The binder, a nanobody, covered a patch of helix, loop and strand on an ArsR family transcriptional regulator from Acetobacteraceae. Its CDR2 lay against the helices and an adjoining loop, while CDR3 reached across to the strands. All structures and binding outcomes here are model predictions, not experimental findings.

Target sequence: MSFADLLAEDRRLVILRALAEDHDFSLNDGTLKRVLAHFGHGVSRSMVRGDLQWLADQRLLRLERIGGGGGELWVATLTEDGADVARGRPHPGVARPAPG

Starting nanobody: DVQLVESGGGLVQPGGSLRLSCAYSGSGVSNLDFDWYRQAPGKERELVAGILYFPRSGADSTNYADSVKGRFTISRDSAKNTVYLQMNSLKPEDTAVYYCNALPTGAYSDADYWGQGTQVTVSS

Folding the sequences together gives this model.
Amino acid sequence: MSFADLLAEDRRLVILRALAEDHDFSLNDGTLKRVLAHFGHGVSRSMVRGDLQWLADQRLLRLERIGGGGGELWVATLTEDGADVARGRPHPGVARPAPG
Amino acid sequence: DVQLVESGGGLVQPGGSLRLSCAYSGSGVSNLDFDWYRQAPGKERELVAGILYFPRSGADSTNYADSVKGRFTISRDSAKNTVYLQMNSLKPEDTAVYYCNALPTGAYSDADYWGQGTQVTVSS
Repeated sequence: MSFADLLAEDRRLVILRALAEDHDFSLNDGTLKRVLAHFGHGVSRSMVRGDLQWLADQRLLRLERIGGGGGELWVATLTEDGADVARGRPHPGVARPAPG
Repeated sequence: DVQLVESGGGLVQPGGSLRLSCAYSGSGVSNLDFDWYRQAPGKERELVAGILYFPRSGADSTNYADSVKGRFTISRDSAKNTVYLQMNSLKPEDTAVYYCNALPTGAYSDADYWGQGTQVTVSS
């Protein structure tokens, strides 16, 4: 497992936990980029979108893409499976949260 | 819209303290995340401290730039709609304009908001 894989696993956990904390379980990619930076992951919007697509492919969140061209907004909504993983259910490709 | 007004800046001697305030108002203010940034003359604006609100847990998460960790504290008083930056053990390199920045957490909003800034000068 590469260092890049470990970083991606941690980013994915941060994304799921952020979604789990939202009142509507939904956040956009701009907000998620800021949350990731807050927790030490200063990554491009393109990398955030890569993580979101991967998580959607795993059915841990659903994606809605709004607009087009240079103004596109990606909205992620947590699924029940995503919520379980955020709370600690093991998932290949997602880091485990700390206890508590 | 959200409006941000910084206050509390001023001139202080090295080793001194200041508390900056960021008063926020407007629509949608119940779920805001806040950062403090600063910009010294001739330098790029840099993140100083951030506070995220987690509505389901009802707790805040804070982070700090390494240069201020242990000296600065960000906090929120939701009853007063105010975010604070307590700055202790101030150094000349802390001299800058300090800006409050807020990001609404609504899924369909991509705007963020900035105050006009407050000057902090640390000089003997």

Numbering is sequential along each chain, not by an antibody scheme. Every mutation was made in the binder, on the best design so far, called the reference.

Round 1 made D33T in CDR1, L52I in CDR2 and L103Q in CDR3. D33 had no steady contact, L52 lay against target V35 and H38, and L103 against target T31 and R34. This binder was predicted to stick better than the starting design and became the reference. I52 kept the leucine's partners, while T33 and Q103 each hydrogen-bonded to target R34. Oxygen-bearing side chains suit an arginine, but the three contributions could not be separated here.

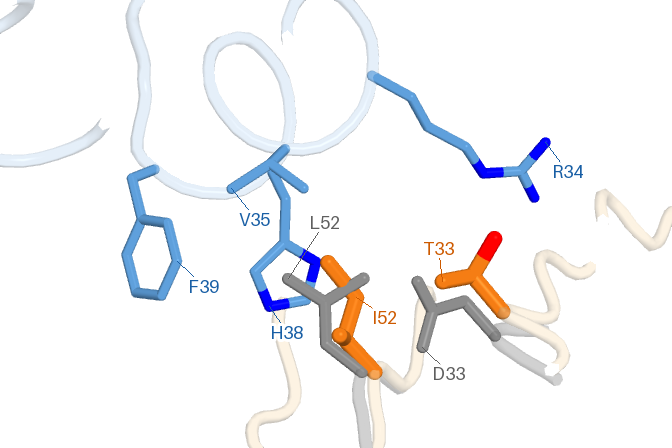
L52I and D33T near target R34, V35, H38 and F39, with old side chains gray, new ones orange and target residues blue. Here and below, any dashes link polar atoms that lie close in one sampled model; the discussion ignores those that don't recur across predictions.

Round 2 combined F54H in CDR2 with G106D and Y108H in CDR3. F54 had rested on target E21 and F39, the G106 backbone bonded to target N28, and Y108 bonded to target E64 while covering I66 and V75. The variant was dropped, with far worse predicted binding. H108 kept the tyrosine's contacts, but H54 lost F39, D106 only grazed N28, and the binder's S61 lost its bonds to target H38. A smaller, more polar ring at 54 may have contributed.

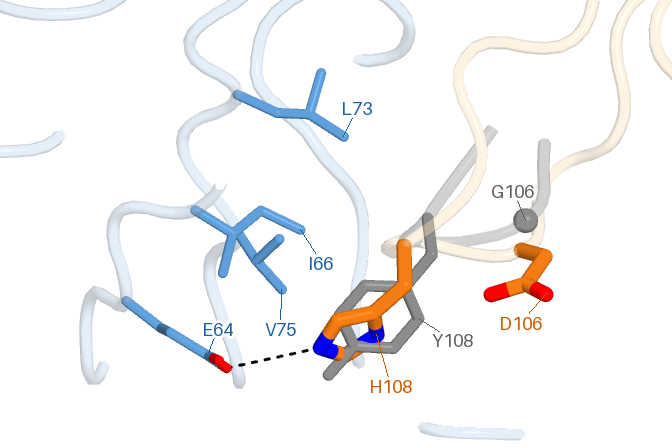
Y108H and G106D, with target E64, I66, L73 and V75.

Round 3 paired R56Y in CDR2 with A107S in CDR3. R56 had hydrogen-bonded to the backbone of target A20, D22 and H23 and lain against E21 and F25; A107 touched target S26 and N28. The modelled grip loosened greatly. S107 added a bond to S26, but Y56 retained only E21. Tyrosine cannot donate to several backbone carbonyls as arginine can, a plausible part of the loss.

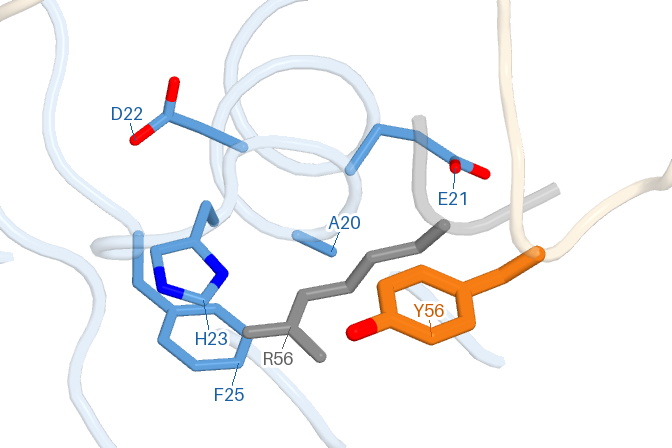
R56Y beside target A20, E21, D22, H23 and F25.

Round 4 made I52L alone, reverting the residue that sat on target V35 and H38. Predicted binding was weaker. Leucine kept both partners and added target F39, while the binder's G106 lost its bond to target N28. Isoleucine's branched shape probably fitted better, suggesting that it had helped in round 1.

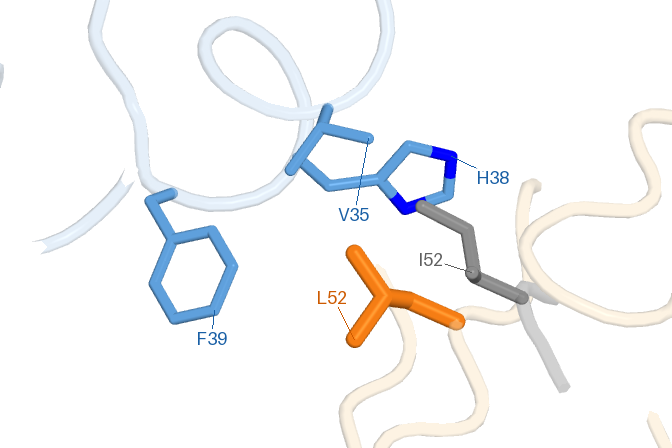
I52L against target V35, H38 and F39.

Round 5 introduced G50Y in CDR2, where glycine had hardly reached target H38. The variant lost much of its computed affinity. Y50 lay against target R34 and bonded to its backbone, but the pose shifted and the binder's I52 left target V35 and H38. There was probably no room for a ring in the original arrangement.

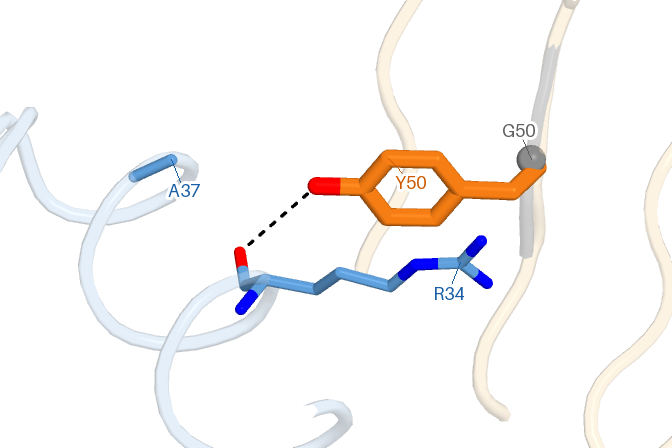
G50Y near target R34 and A37, with the old binder laid onto the new pose.

Round 6 changed CDR2 with P55S, R56K and S57G. P55 had brushed target E21 and H23, R56 held the target backbone at A20, D22 and H23, and S57 bonded to target E21 through both backbone and side chain. This binder was expected to stick far less well than the reference. Of those backbone partners K56 kept only A20, G57 made no steady contact, and S55 merely brushed E21. Positive charge alone apparently did not preserve the network, and losing proline while adding glycine may have slackened the loop.

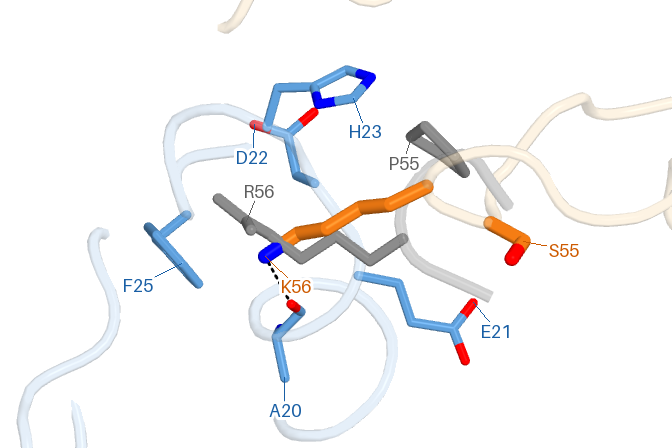
R56K and P55S, with target A20, E21, D22, H23 and F25.

Round 7 made I52E, R56Y and S57I, replacing the residues on target V35 and H38, on the A20 to F25 stretch, and on E21, respectively. It was a drop, predicted to bind far worse. No reliable pose emerged, so new contacts could not be read. Placing a charge against valine while removing two hydrogen-bonding side chains was a plausible cause.

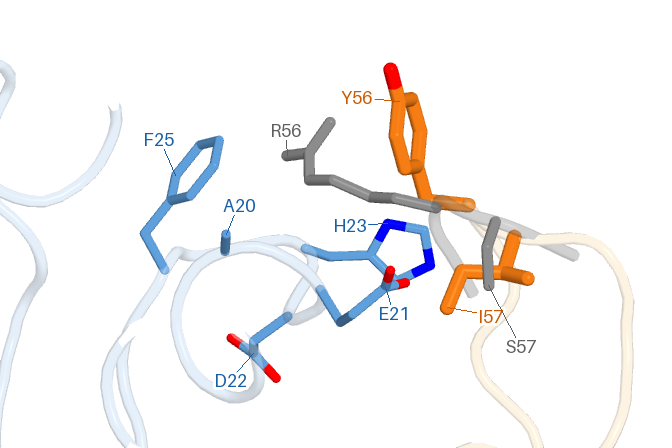
R56Y and S57I laid onto the earlier design's pose, near target A20, E21, D22, H23 and F25.

Round 8 altered CDR2 by G58R, at a position without steady target contact. The predicted grip tightened, and this became the reference. R58 made no steady contact either, so contacts did not explain the gain. It may have restrained the loop or complemented the nearby target acids E21 and D22 at a distance.

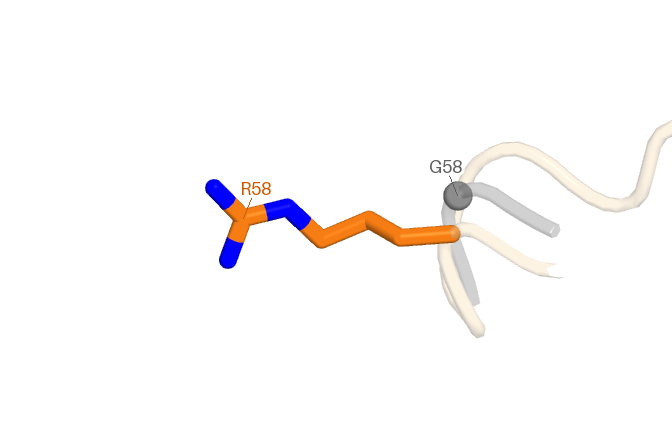
G58R, with no target residue close enough to be drawn.

Round 9 paired F54Y with A107S. F54 had lain on target E21 and F39, while A107 touched target S26 and V75 and bonded through its backbone to N28. Computed binding was far weaker. Y54 kept both partners; S107 formed bonds to S26 but gave up V75 and N28. The binder's R56 also lost target A20. Either added hydroxyl could have been costly to bury.

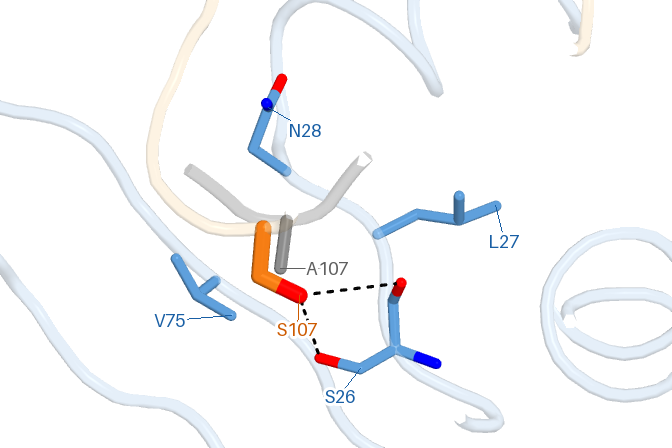
A107S among target S26, L27, N28 and V75.

Round 10 made S57T, at the serine doubly bonded to target E21. The variant was predicted to lose affinity. Threonine kept both bonds, leaving the result unexplained by contacts; its extra methyl may have strained the loop.

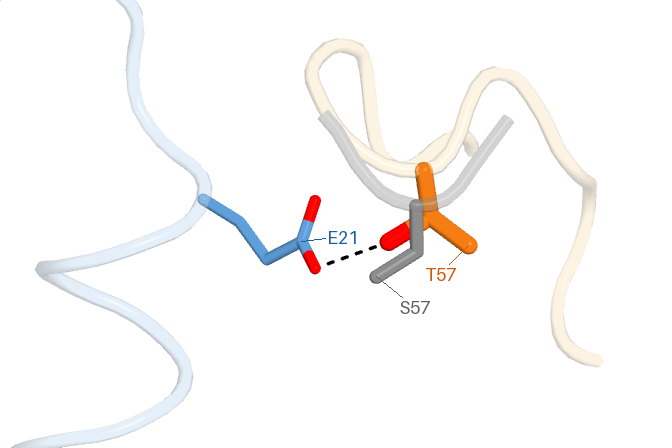
S57T beside target E21.

Round 11 made A107G, at the alanine touching target S26, N28 and V75. In the model, this binder stuck less well than the reference. G107 kept the N28 bond and formed a backbone pairing with S26, but no longer nestled against S26 and V75. The methyl had probably filled useful space and steadied CDR3.

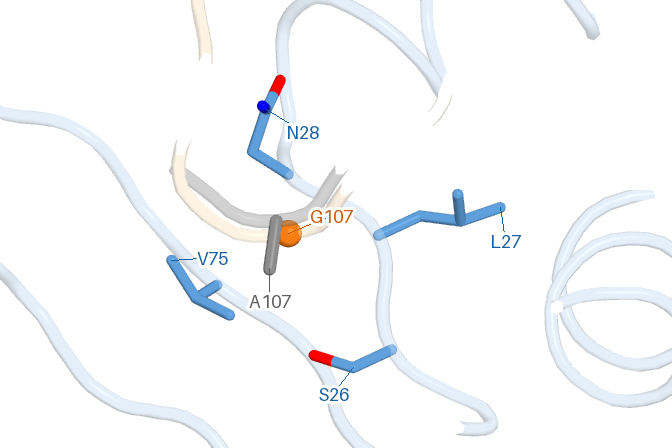
A107G among target S26, L27, N28 and V75.

Round 12 combined I51V, I52P and F54I in CDR2. I51 had skimmed target H38, I52 sat on target V35 and H38, and F54 on target E21 and F39. The variant was set aside for worse predicted binding. The V51 and P52 backbones bonded to target R34, and P52 kept V35 and H38. However, I54 lost F39, and the binder's R56 lost its bonds to target A20, E21 and H23. The new bonds apparently did not make up for those losses.

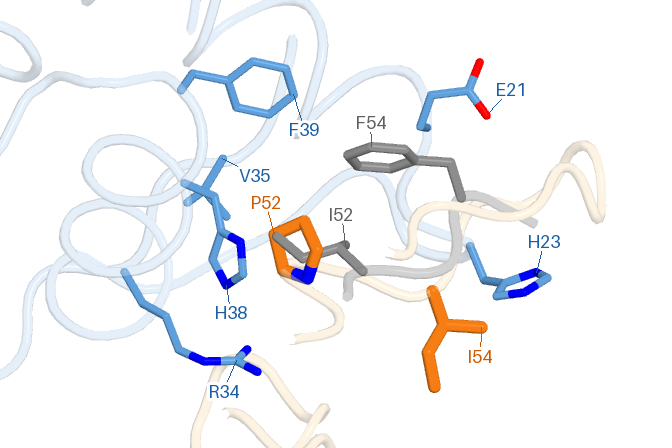
I52P and F54I, with target E21, H23, R34, V35, H38 and F39.

Round 13 made D35G in CDR1 together with G50F. D35 had formed a salt bridge with target R34, and G50 lay just within reach of target H38. The expected grip was greatly loosened, and no dependable pose was found. The lost charge pair, crowding at 50 as suspected in round 5, or both could have been responsible.

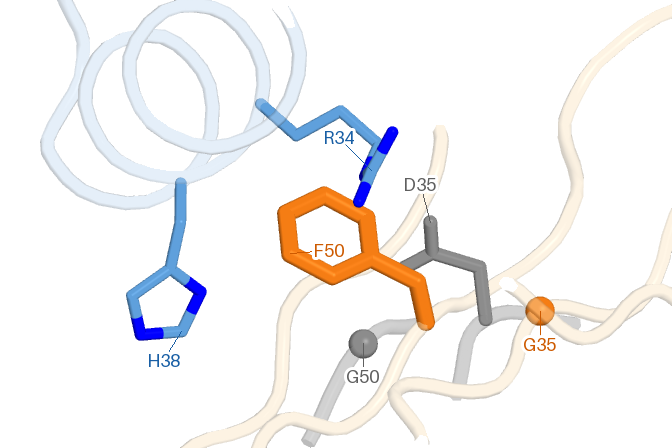
G50F and D35G, with target R34 and H38.

Round 14 combined I51R, Y108H and S109L. I51 had skimmed target H38, Y108 covered target I66 and V75, and the S109 backbone bonded to target N28. Predicted binding was much weaker. The new residues kept these contacts, but the binder's framework residues S61 and N63 lost their bonds to H38. Position 51 usually points into a nanobody's core, so arginine there may have disturbed the neighbouring strand.

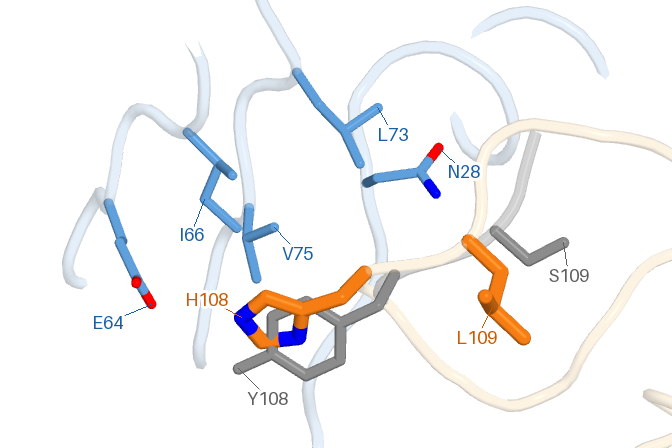
Y108H and S109L, with target N28, E64, I66, L73 and V75.

Round 15 paired P104S with G106R in CDR3. P104 had lightly touched target T31, and the G106 backbone bonded to target N28. The variant gained predicted affinity and became the reference. The S104 backbone bonded to T31, while R106 only grazed N28. Replacing proline frees a backbone NH and changes the loop's shape, which may have helped, though neither mutation was tested alone.

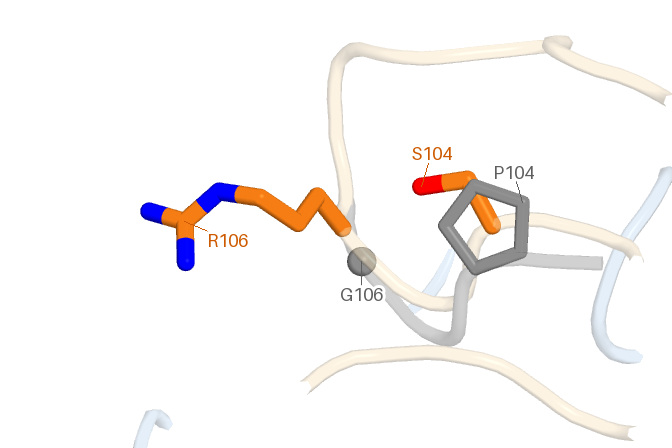
G106R and P104S, with no target residue near enough to be drawn.

Round 16 made V29I in CDR1, where valine had no steady target contact. This binder was predicted to stick about as well as the reference, which was retained. I29 also stayed off the target, consistent with a conservative change outside the interface.

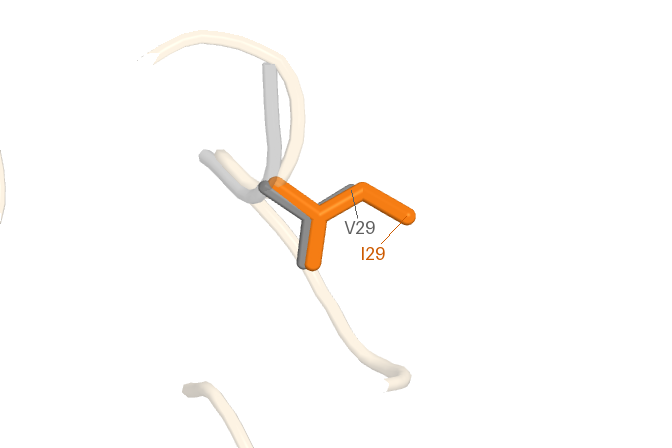
V29I, with no target residue within drawing range.

The best design was that of round 15, carrying D33T, L52I, G58R, L103Q, P104S and G106R. Its predicted binding was far better than the starting nanobody's, and its interface was modelled with confidence.

Final sequence: DVQLVESGGGLVQPGGSLRLSCAYSGSGVSNLTFDWYRQAPGKERELVAGIIYFPRSRADSTNYADSVKGRFTISRDSAKNTVYLQMNSLKPEDTAVYYCNAQSTRAYSDADYWGQGTQVTVSS

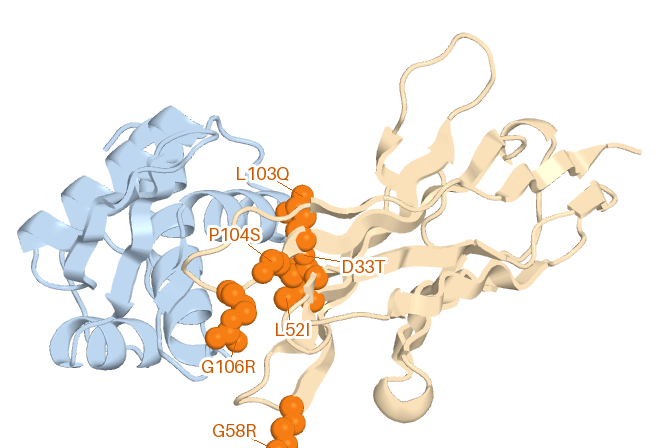
The final complex, with the target pale blue, the binder pale orange and side chains that differ from the start as orange spheres.

On the helical face, the predictions favored isoleucine over leucine at binder position 52, against target V35 and H38, and a small residue at 50. The best design also kept D35 paired with target R34, F54 on target F39, and S61 and N63 bonded to target H38. At the target's A20 to F25 stretch, they favored R56 for its backbone bonds, though it was only ever replaced alongside other mutations, and serine over threonine at 57, facing E21. Just outside the contacts, arginine beat glycine at 58.

In CDR3, the predictions favored alanine at 107 beside target S26 and N28, retention of Y108 over target E64, I66 and V75, and S104 with R106 as a pair. They argued against rings at 50, glycine at 107 and, less certainly, charge at 51 or 52 and added polarity at 54 or 107. Extra hydrogen bonds were a poor guide when they came at the expense of existing contacts.